# Side-chain changes in a minibinder for a LytR/AlgR family regulator

The target was a LytR/AlgR family response regulator transcription factor from an unclassified Flavihumibacter, possibly just one domain of it.

Target sequence: MQLHELYIRNNNRRYRVALEDILLVESSNNYCRIHTTAKKSHLVRRPLEDLADKLPAEAFIRIHKSYIIGRSHIQFFEGYNVQVNDKRLPIGRAYYNELMKSMVVF

Starting binder, 67 residues: NQEEEEEEPVTEKDVVAIVKLFPGTKDPEDIAIGKQALREMKKKAKVSDQKVLERAERLFEEWEAAQ

Modelled complex:
């Protein structure tokens, strides 16, 4: 089953967020901030694991205990960092080896 | 139904998380999001957490005023 969007509750409304517009998800404790291509973000009270379980692995990849990124928005990897749009994010040590192995590099 | 209000009580760590997710933001939309989250927490917070909430609210107000 292919997922195309998330709905985020706010003030008795469910706001649609297209998966293709999600640059990255940033977490702290039980909150996630979802950053989108329109320079808007959404806040949800969920641990990152809950979003990781729902977001399709073909479109999203976890790079850090606190970050999931949209694969289509990755610009480049450099050392232990990844560039997503205008943001430079760290790759967690626990995630580095699997991430490097998963790439098709020429 | 808002299971989040019932299932997980708000703690100091949750308040700190909001501040960390919007560090020193000057974006009015970010400030509105942070302030709304703190207001929702205030409805659920224990008495001991009120000081941390008030501090975080003041931070967002200071960030807003700096614009």
């Amino acid at each position: 089953m292919q997922l195309h969007e998330l709905y985020i509750r706010n003030n008795n409304r469910r706001y649609r967020v297209a998966l293709e517009d999600i640059l990255l998800v940033e977490s702290s404790n039980n909150y996630c901030r979802i950053h989108t291509t329109a320079k808007k973000s959404h806040l949800v009270r969920r641990p990152l694991e809950d979003l990781a379980d729902k977001l399709p692995a073909e479109a999203f990849i976890r790079i850090h205990k606190s970050y999931i990124i949209g694969r289509s928005h990755i610009q480049f990897f450099e050392g232990y960092n990844v560039q997503v749009n205008d943001k430079r994010l760290p790759i967690g040590r626990a995630y580095y080896n699997e991430l490097m192995k998963s790439m098709v590099v020429f | 139904n808002q299971e989040e209000e019932e299932e997980e009580p708000v703690t100091e760590k949750d308040v700190v998380a909001i501040v960390k997710l919007f560090p020193g933001t000057k974006d009015p939309e970010d400030i509105a999001i942070g302030k709304q989250a703190l207001r929702e927490m205030k409805k659920k917070a224990k008495v001991s957490d009120q000081k941390v909430l008030e501090r975080a609210e003041r931070l967002f107000e200071e960030w807003e005023a700096a614009q």

The site consisted of strands and their neighboring loops. Binder helix 1 lay across target S28, Y31 and L43, with binder D14 hydrogen bonding to target N29 and forming a salt bridge with target R45. The binder's opening loop also met that arginine, while D30 in helix 2 paired with target R33.

Every structure and binding effect described here was computed rather than measured. At each step, a script changed the best design so far, called the template, and the variant was compared with it.

## Step 1: E4P/F22W/Q36Y

Following E4P/F22W/Q36Y, predicted binding was greatly reduced. Binder F22 had rested against target R33 and L43, while Q36 grazed target N11 and loop residue E4 had no lasting contact. The larger rings may have crowded the interface, but the variant could not be placed reliably.

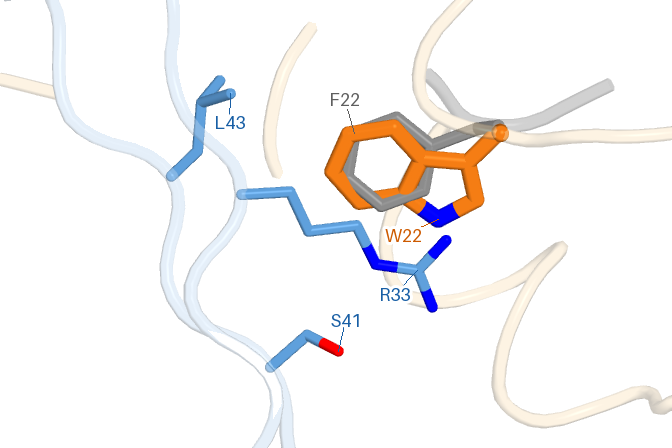
F22W beside target R33, S41 and L43, with the old side chain gray, the new one orange and target residues blue. Dashes in these pictures mark polar contacts in a single prediction; the text follows the consensus of the predictions, so the two can differ.

## Step 2: E8Q

Given E8Q, the binder was predicted to bind far worse. Binder E8 had hydrogen bonded through the backbone to target R45, and the variant had no dependable pose. Glutamine keeps the size but drops the charge, so attraction to the arginine may have mattered.

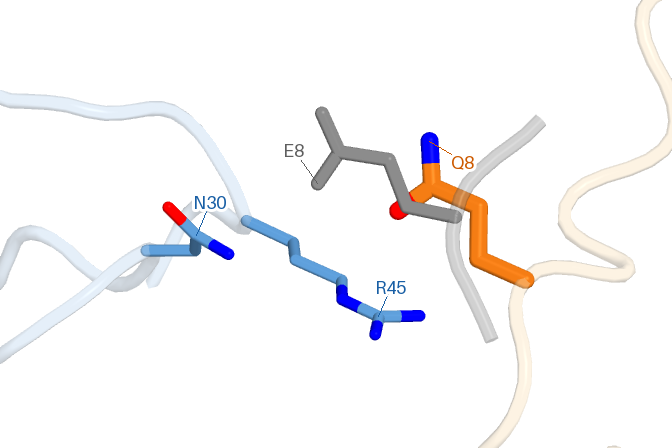
E8Q with target N30 and R45.

## Step 3: A17Q/Q36D

A17Q/Q36D made the binder bind much worse in the prediction. Binder A17 had sat against target S28, where a long glutamine might not fit. However, Q36D also added a charge near target N11, and no trustworthy pose emerged to separate the effects.

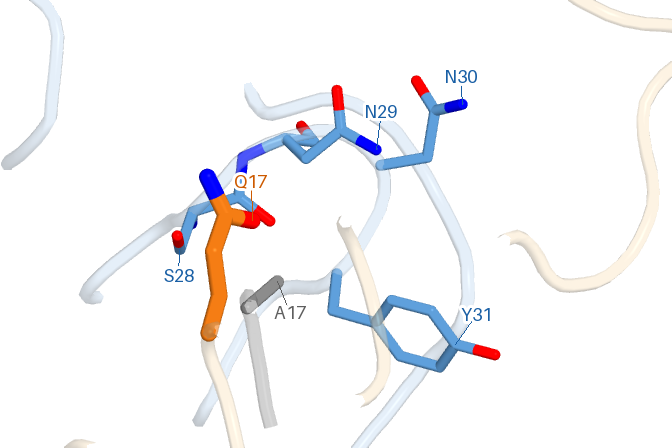
A17Q, overlaid on the earlier pose, with target S28, N29, N30 and Y31.

## Step 4: A17G/K44E

Consider A17G/K44E, which sharply worsened predicted binding. Binder G17 replaced alanine's packing against target S28 with a backbone hydrogen bond, and E44 lacked lysine's close approach to target R45. The hydrogen bond to target N29 passed from binder D14 to the backbone of K13. Glycine may have destabilized helix 1, though either change could have been responsible.

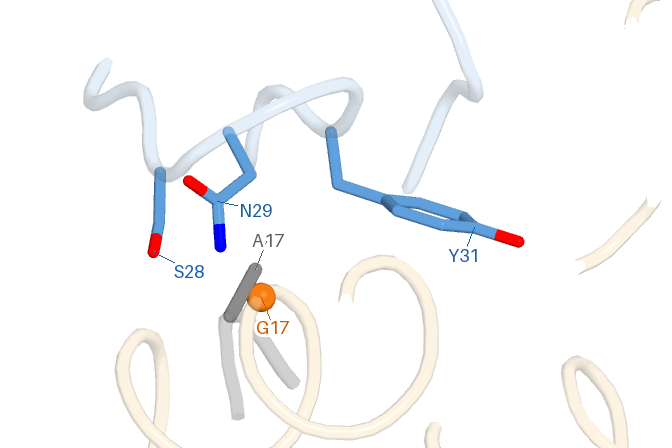
A17G with target S28, N29 and Y31.

## Step 5: E8K/K13I/L21I

After E8K/K13I/L21I, computed binding fell steeply, and the pose was uncertain. Binder L21 had nestled among target E26, S27, S28 and Y31, a fit that β-branched isoleucine might spoil. E8K also reversed a charge near target R45, and K13I replaced a residue that brushed target N29.

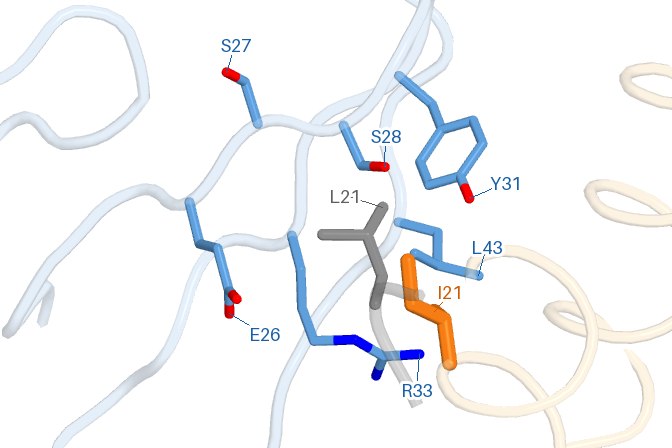
L21I with target E26, S27, S28, Y31, R33 and L43.

## Step 6: K13E/D14N/R58K

With K13E/D14N/R58K, the binder was expected to bind far worse. Binder D14 had engaged target N29, Y31 and R45, whereas K13 touched the target only lightly and R58, in helix 3, made no stable contact. Asparagine cannot form a salt bridge, making D14N a plausible but unproven cause. No reliable pose was obtained.

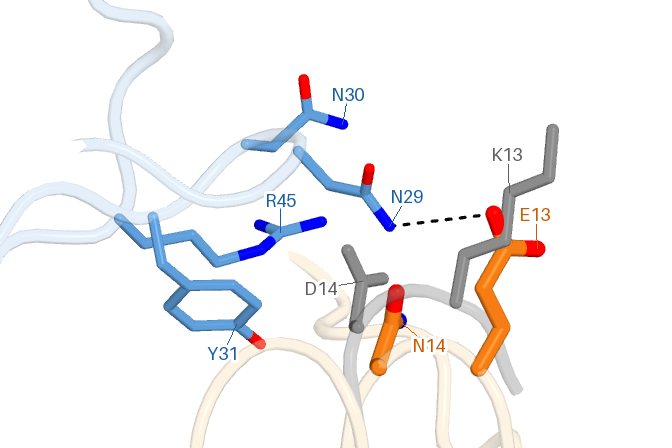
D14N and K13E with target N29, N30, Y31 and R45.

## Step 7: K44N

K44N made predicted binding much weaker. Binder K44, in helix 2, had stood near the like-charged target R45, so removing its charge might have seemed helpful. Asparagine made no regular contact, and binder D14 lost its hydrogen bond to target N29, as in step 4. The lysine may have helped organize this region indirectly.

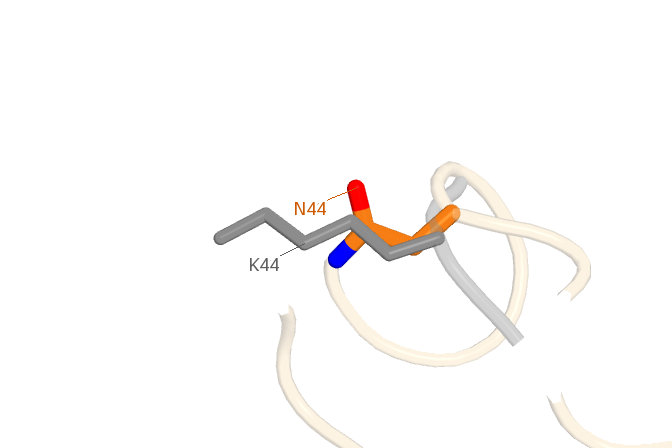
K44N, with the old binder overlaid on the new pose and no target residue close enough to draw.

## Step 8: E8L/Q36E

Take E8L/Q36E, which greatly worsened modelled binding. Binder L8 kept the backbone hydrogen bond to target R45, so that bond alone was insufficient. E36 lost the faint contact with target N11. Elsewhere, binder D14, I33 and K44 parted from target N29, L43 and R45, respectively. The result was consistent with a preference for negative charge at binder position 8, although Q36E may have contributed.

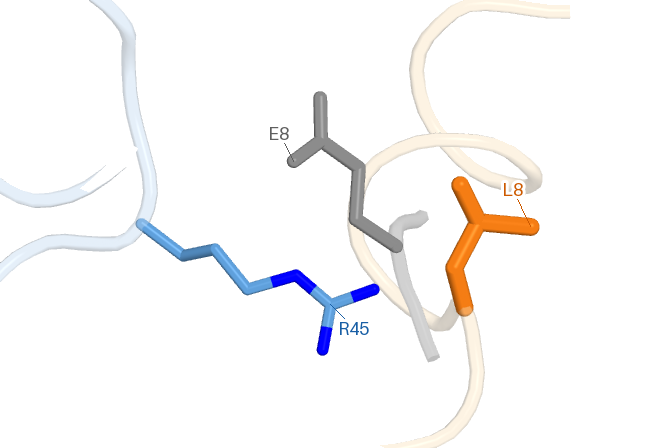
L8 of the E8L change with target R45, the old binder overlaid on the new pose.

## Step 9: P23A

Following P23A, predicted binding was enhanced. Neither residue at this binder loop position held a contact with the target. Nearby, however, binder T25 gained a hydrogen bond to target R33, and D30 gained one to the backbone of target S41. Binder I33 left target L43, and K44 moved away from target R45. Removing proline's constraint may have let the loop settle better. This variant became the template.

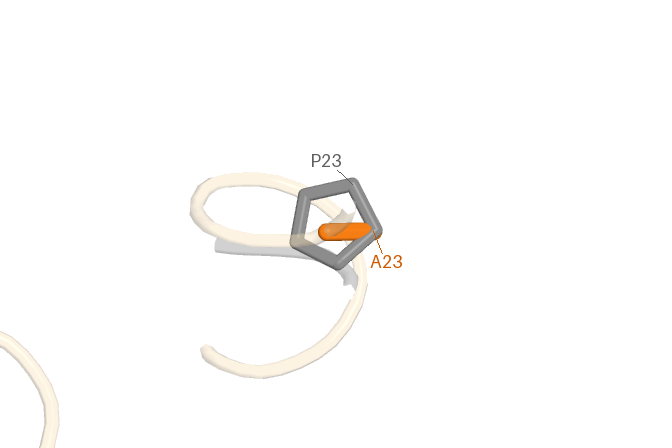
P23A, with no target residue close enough to draw.

## Step 10: E6N

Given E6N, the binder was expected to bind about as well as before. In the opening loop, N6 leaned on target R45, where E6 had made no lasting contact. The added contact brought no clear benefit, and the template was kept.

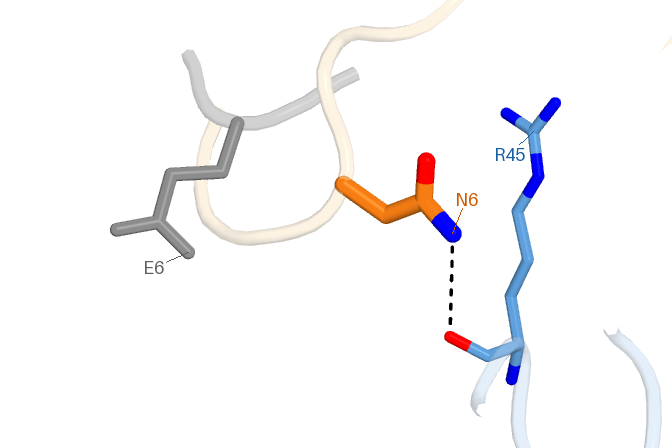
E6N with target R45.

## Step 11: P9W/I18M

P9W/I18M made the binder bind far worse in the model. Binder W9 lost proline's backbone hydrogen bond to target R45, and M18 touched target Y31 but, unlike isoleucine, missed L43. The pose shifted: binder E8 released target R45, and D14 left target N29 and Y31. New contacts from binder A23 to target R33 and binder E29 to target N11 apparently did not compensate.

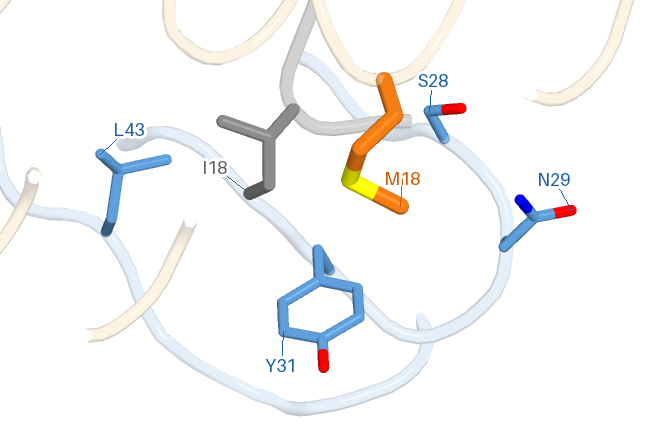
I18M with target S28, N29, Y31 and L43.

## Step 12: D14N/D30E

Consider D14N/D30E, which severely worsened computed binding. Binder N14 only skimmed target S28 and N29, without the salt bridge to R45. The longer E30 kept its salt bridge to target R33 and reached L43, but lost the hydrogen bonds to S41. The binder shifted, gaining contacts elsewhere while its E8 and P9 released target R45 and its A17 left target S28. Both charge and reach may have mattered.

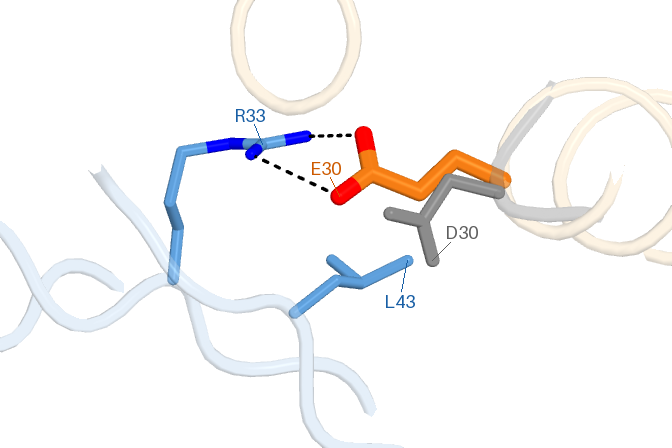
D30E with target R33 and L43, the old binder overlaid on the new pose.

## Step 13: E6N/A45I

After E6N/A45I, predicted binding improved. Neither binder loop position had a persistent target contact before or after, so the contacts did not explain the gain. Since E6N alone had been neutral, A45I probably contributed, alone or in combination. Both changes entered the template.

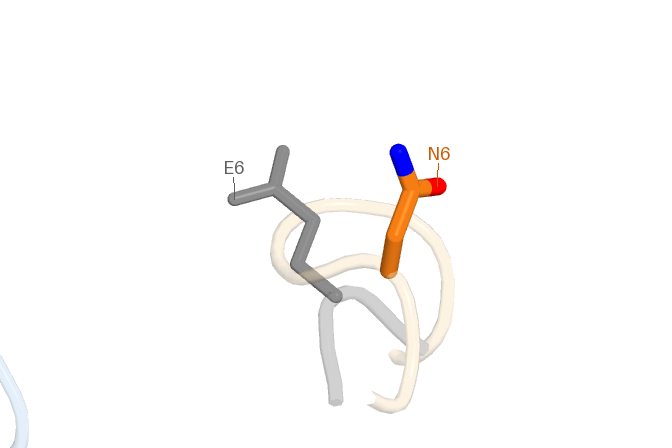
E6N, with no target residue near enough to be shown.

## Step 14: D14Y/A17F/D30E

With D14Y/A17F/D30E, the binder was predicted to bind much worse and had no credible pose. Large rings replaced binder D14, the partner of target R45, and A17, which lay against target S28. Crowding and the lost charge were plausible causes, as was lengthening binder D30 beside target R33 and S41.

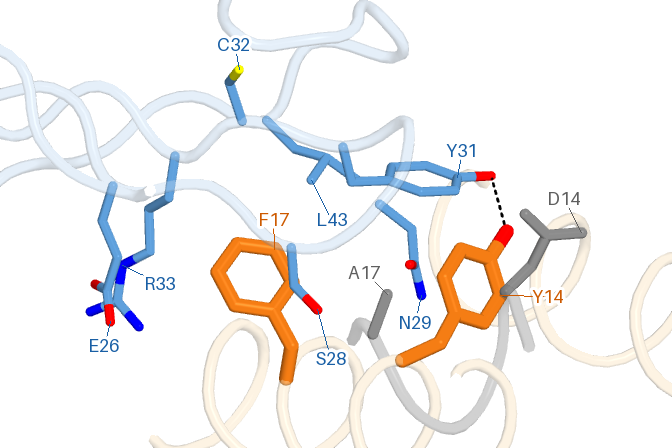
A17F and D14Y with target residues including S28, N29, Y31 and R33.

## Step 15: E12A/M41A/L53V

E12A/M41A/L53V made the binder bind better in the prediction. Binder A41 gave up methionine's contact with target Y31, while positions 12 and 53, in helices 1 and 3, remained out of steady contact. Binder D14 gained a hydrogen bond to target N30, I18 left target L43, and K44 again approached target R45. The smaller side chains may have let helix 1 reseat, but no single change could be credited. The template took all three.

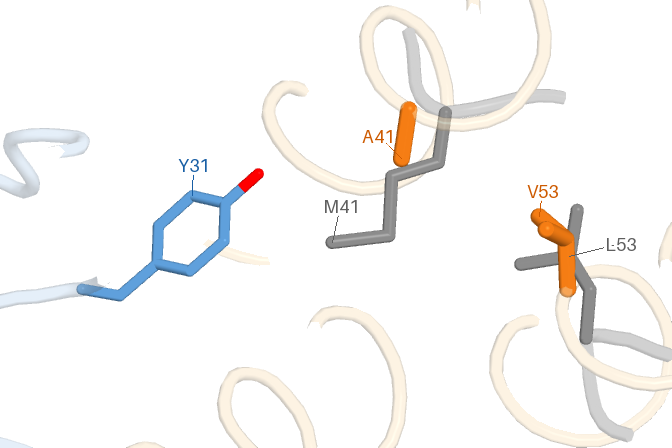
M41A and L53V with target Y31.

## Step 16: N1L/D14S/T25D

Take N1L/D14S/T25D, which greatly weakened expected binding and left the pose unresolved. Binder D14 had engaged target N29, N30, Y31 and R45, a network that short, neutral serine was unlikely to sustain. T25D also altered a hydrogen-bond partner of target R33, while binder N1 had held no contact.

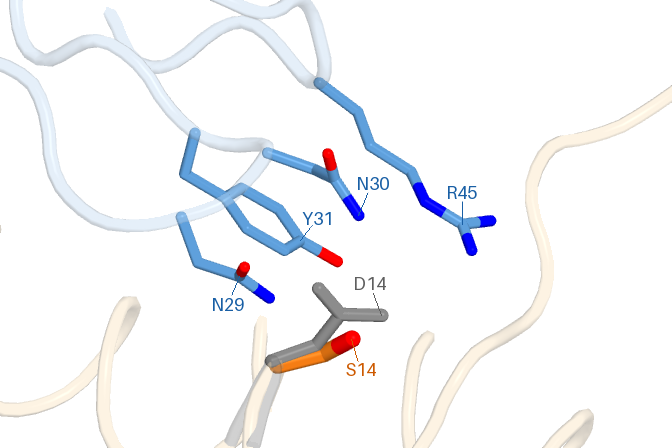
D14S, overlaid on the earlier pose, with target N29, N30, Y31 and R45.

## Step 17: E3G

Following E3G, predicted binding was essentially unaltered. In the template, binder E3 lay against target R9 and N12 and formed salt bridges with R9 and R14. Glycine merely brushed target R9. Such bridges from a probably mobile tail may be worth little, because water competes for the charges. The template was retained.

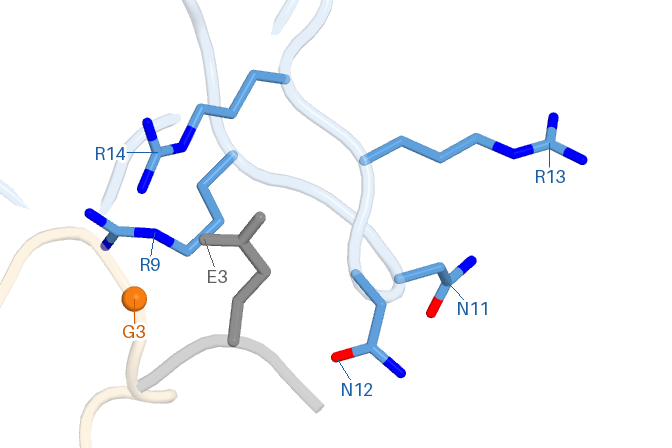
E3G with target R9, N11, N12, R13 and R14.

## Step 18: Q36Y

Given Q36Y, the binder was predicted to bind far worse. Binder Q36 had only grazed target N10 and N11. Tyrosine hydrogen bonded to N11, and binder E5 gained a salt bridge to target R46, but binder D14 lost target N30 and K44 withdrew from target R45. The new contacts may have come at the expense of the overall fit.

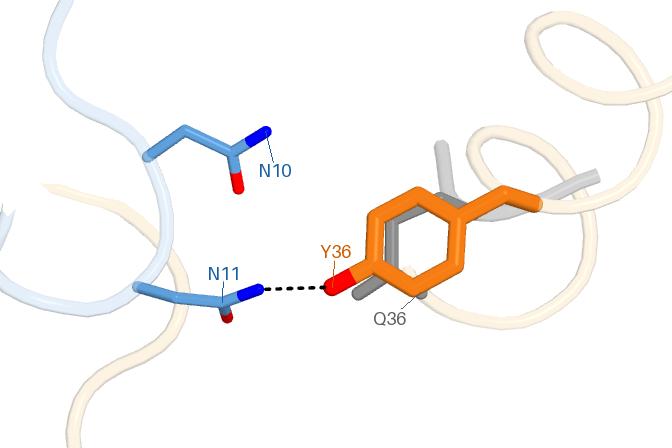
Q36Y with target N10 and N11.

## The final design

The best design came from step 15 and carried E6N/E12A/P23A/M41A/A45I/L53V. It had a confidently modelled interface and was predicted to bind far better than the starting binder.

Final sequence: NQEEENEEPVTAKDVVAIVKLFAGTKDPEDIAIGKQALREAKKKIKVSDQKVVERAERLFEEWEAAQ

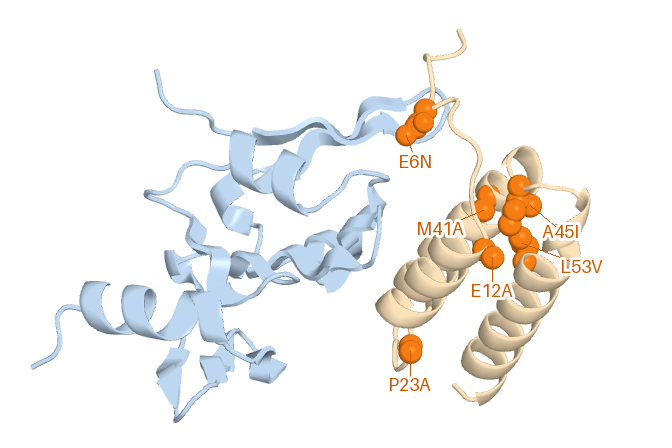
The final complex, with the target pale blue, the binder pale orange and the side chains that differ from the start as orange spheres.

## What this target wants from a binder

The predictions favored short acidic side chains facing two target arginines: binder D14 at target R45, N29 and N30, and binder D30 at target R33 and S41, supported by binder T25. Between them, binder helix 1 supplied a small A17 against target S28, hydrophobic I18 and L21 against target Y31, and aromatic F22 against target R33 and L43. These positions were only changed alongside others, so their individual requirements remained inferences.

Single changes gave firmer evidence for keeping binder E8 acidic, K44 as lysine and Q36 rather than tyrosine, and for alanine over proline at position 23. The salt bridges of binder E3 appeared dispensable.

Overall, the predictions argued against removing the acidic residues near target R45, adding bulk to the contact face of helix 1, or treating every new contact as a gain. They favored keeping the central contacts and adjusting the residues around them.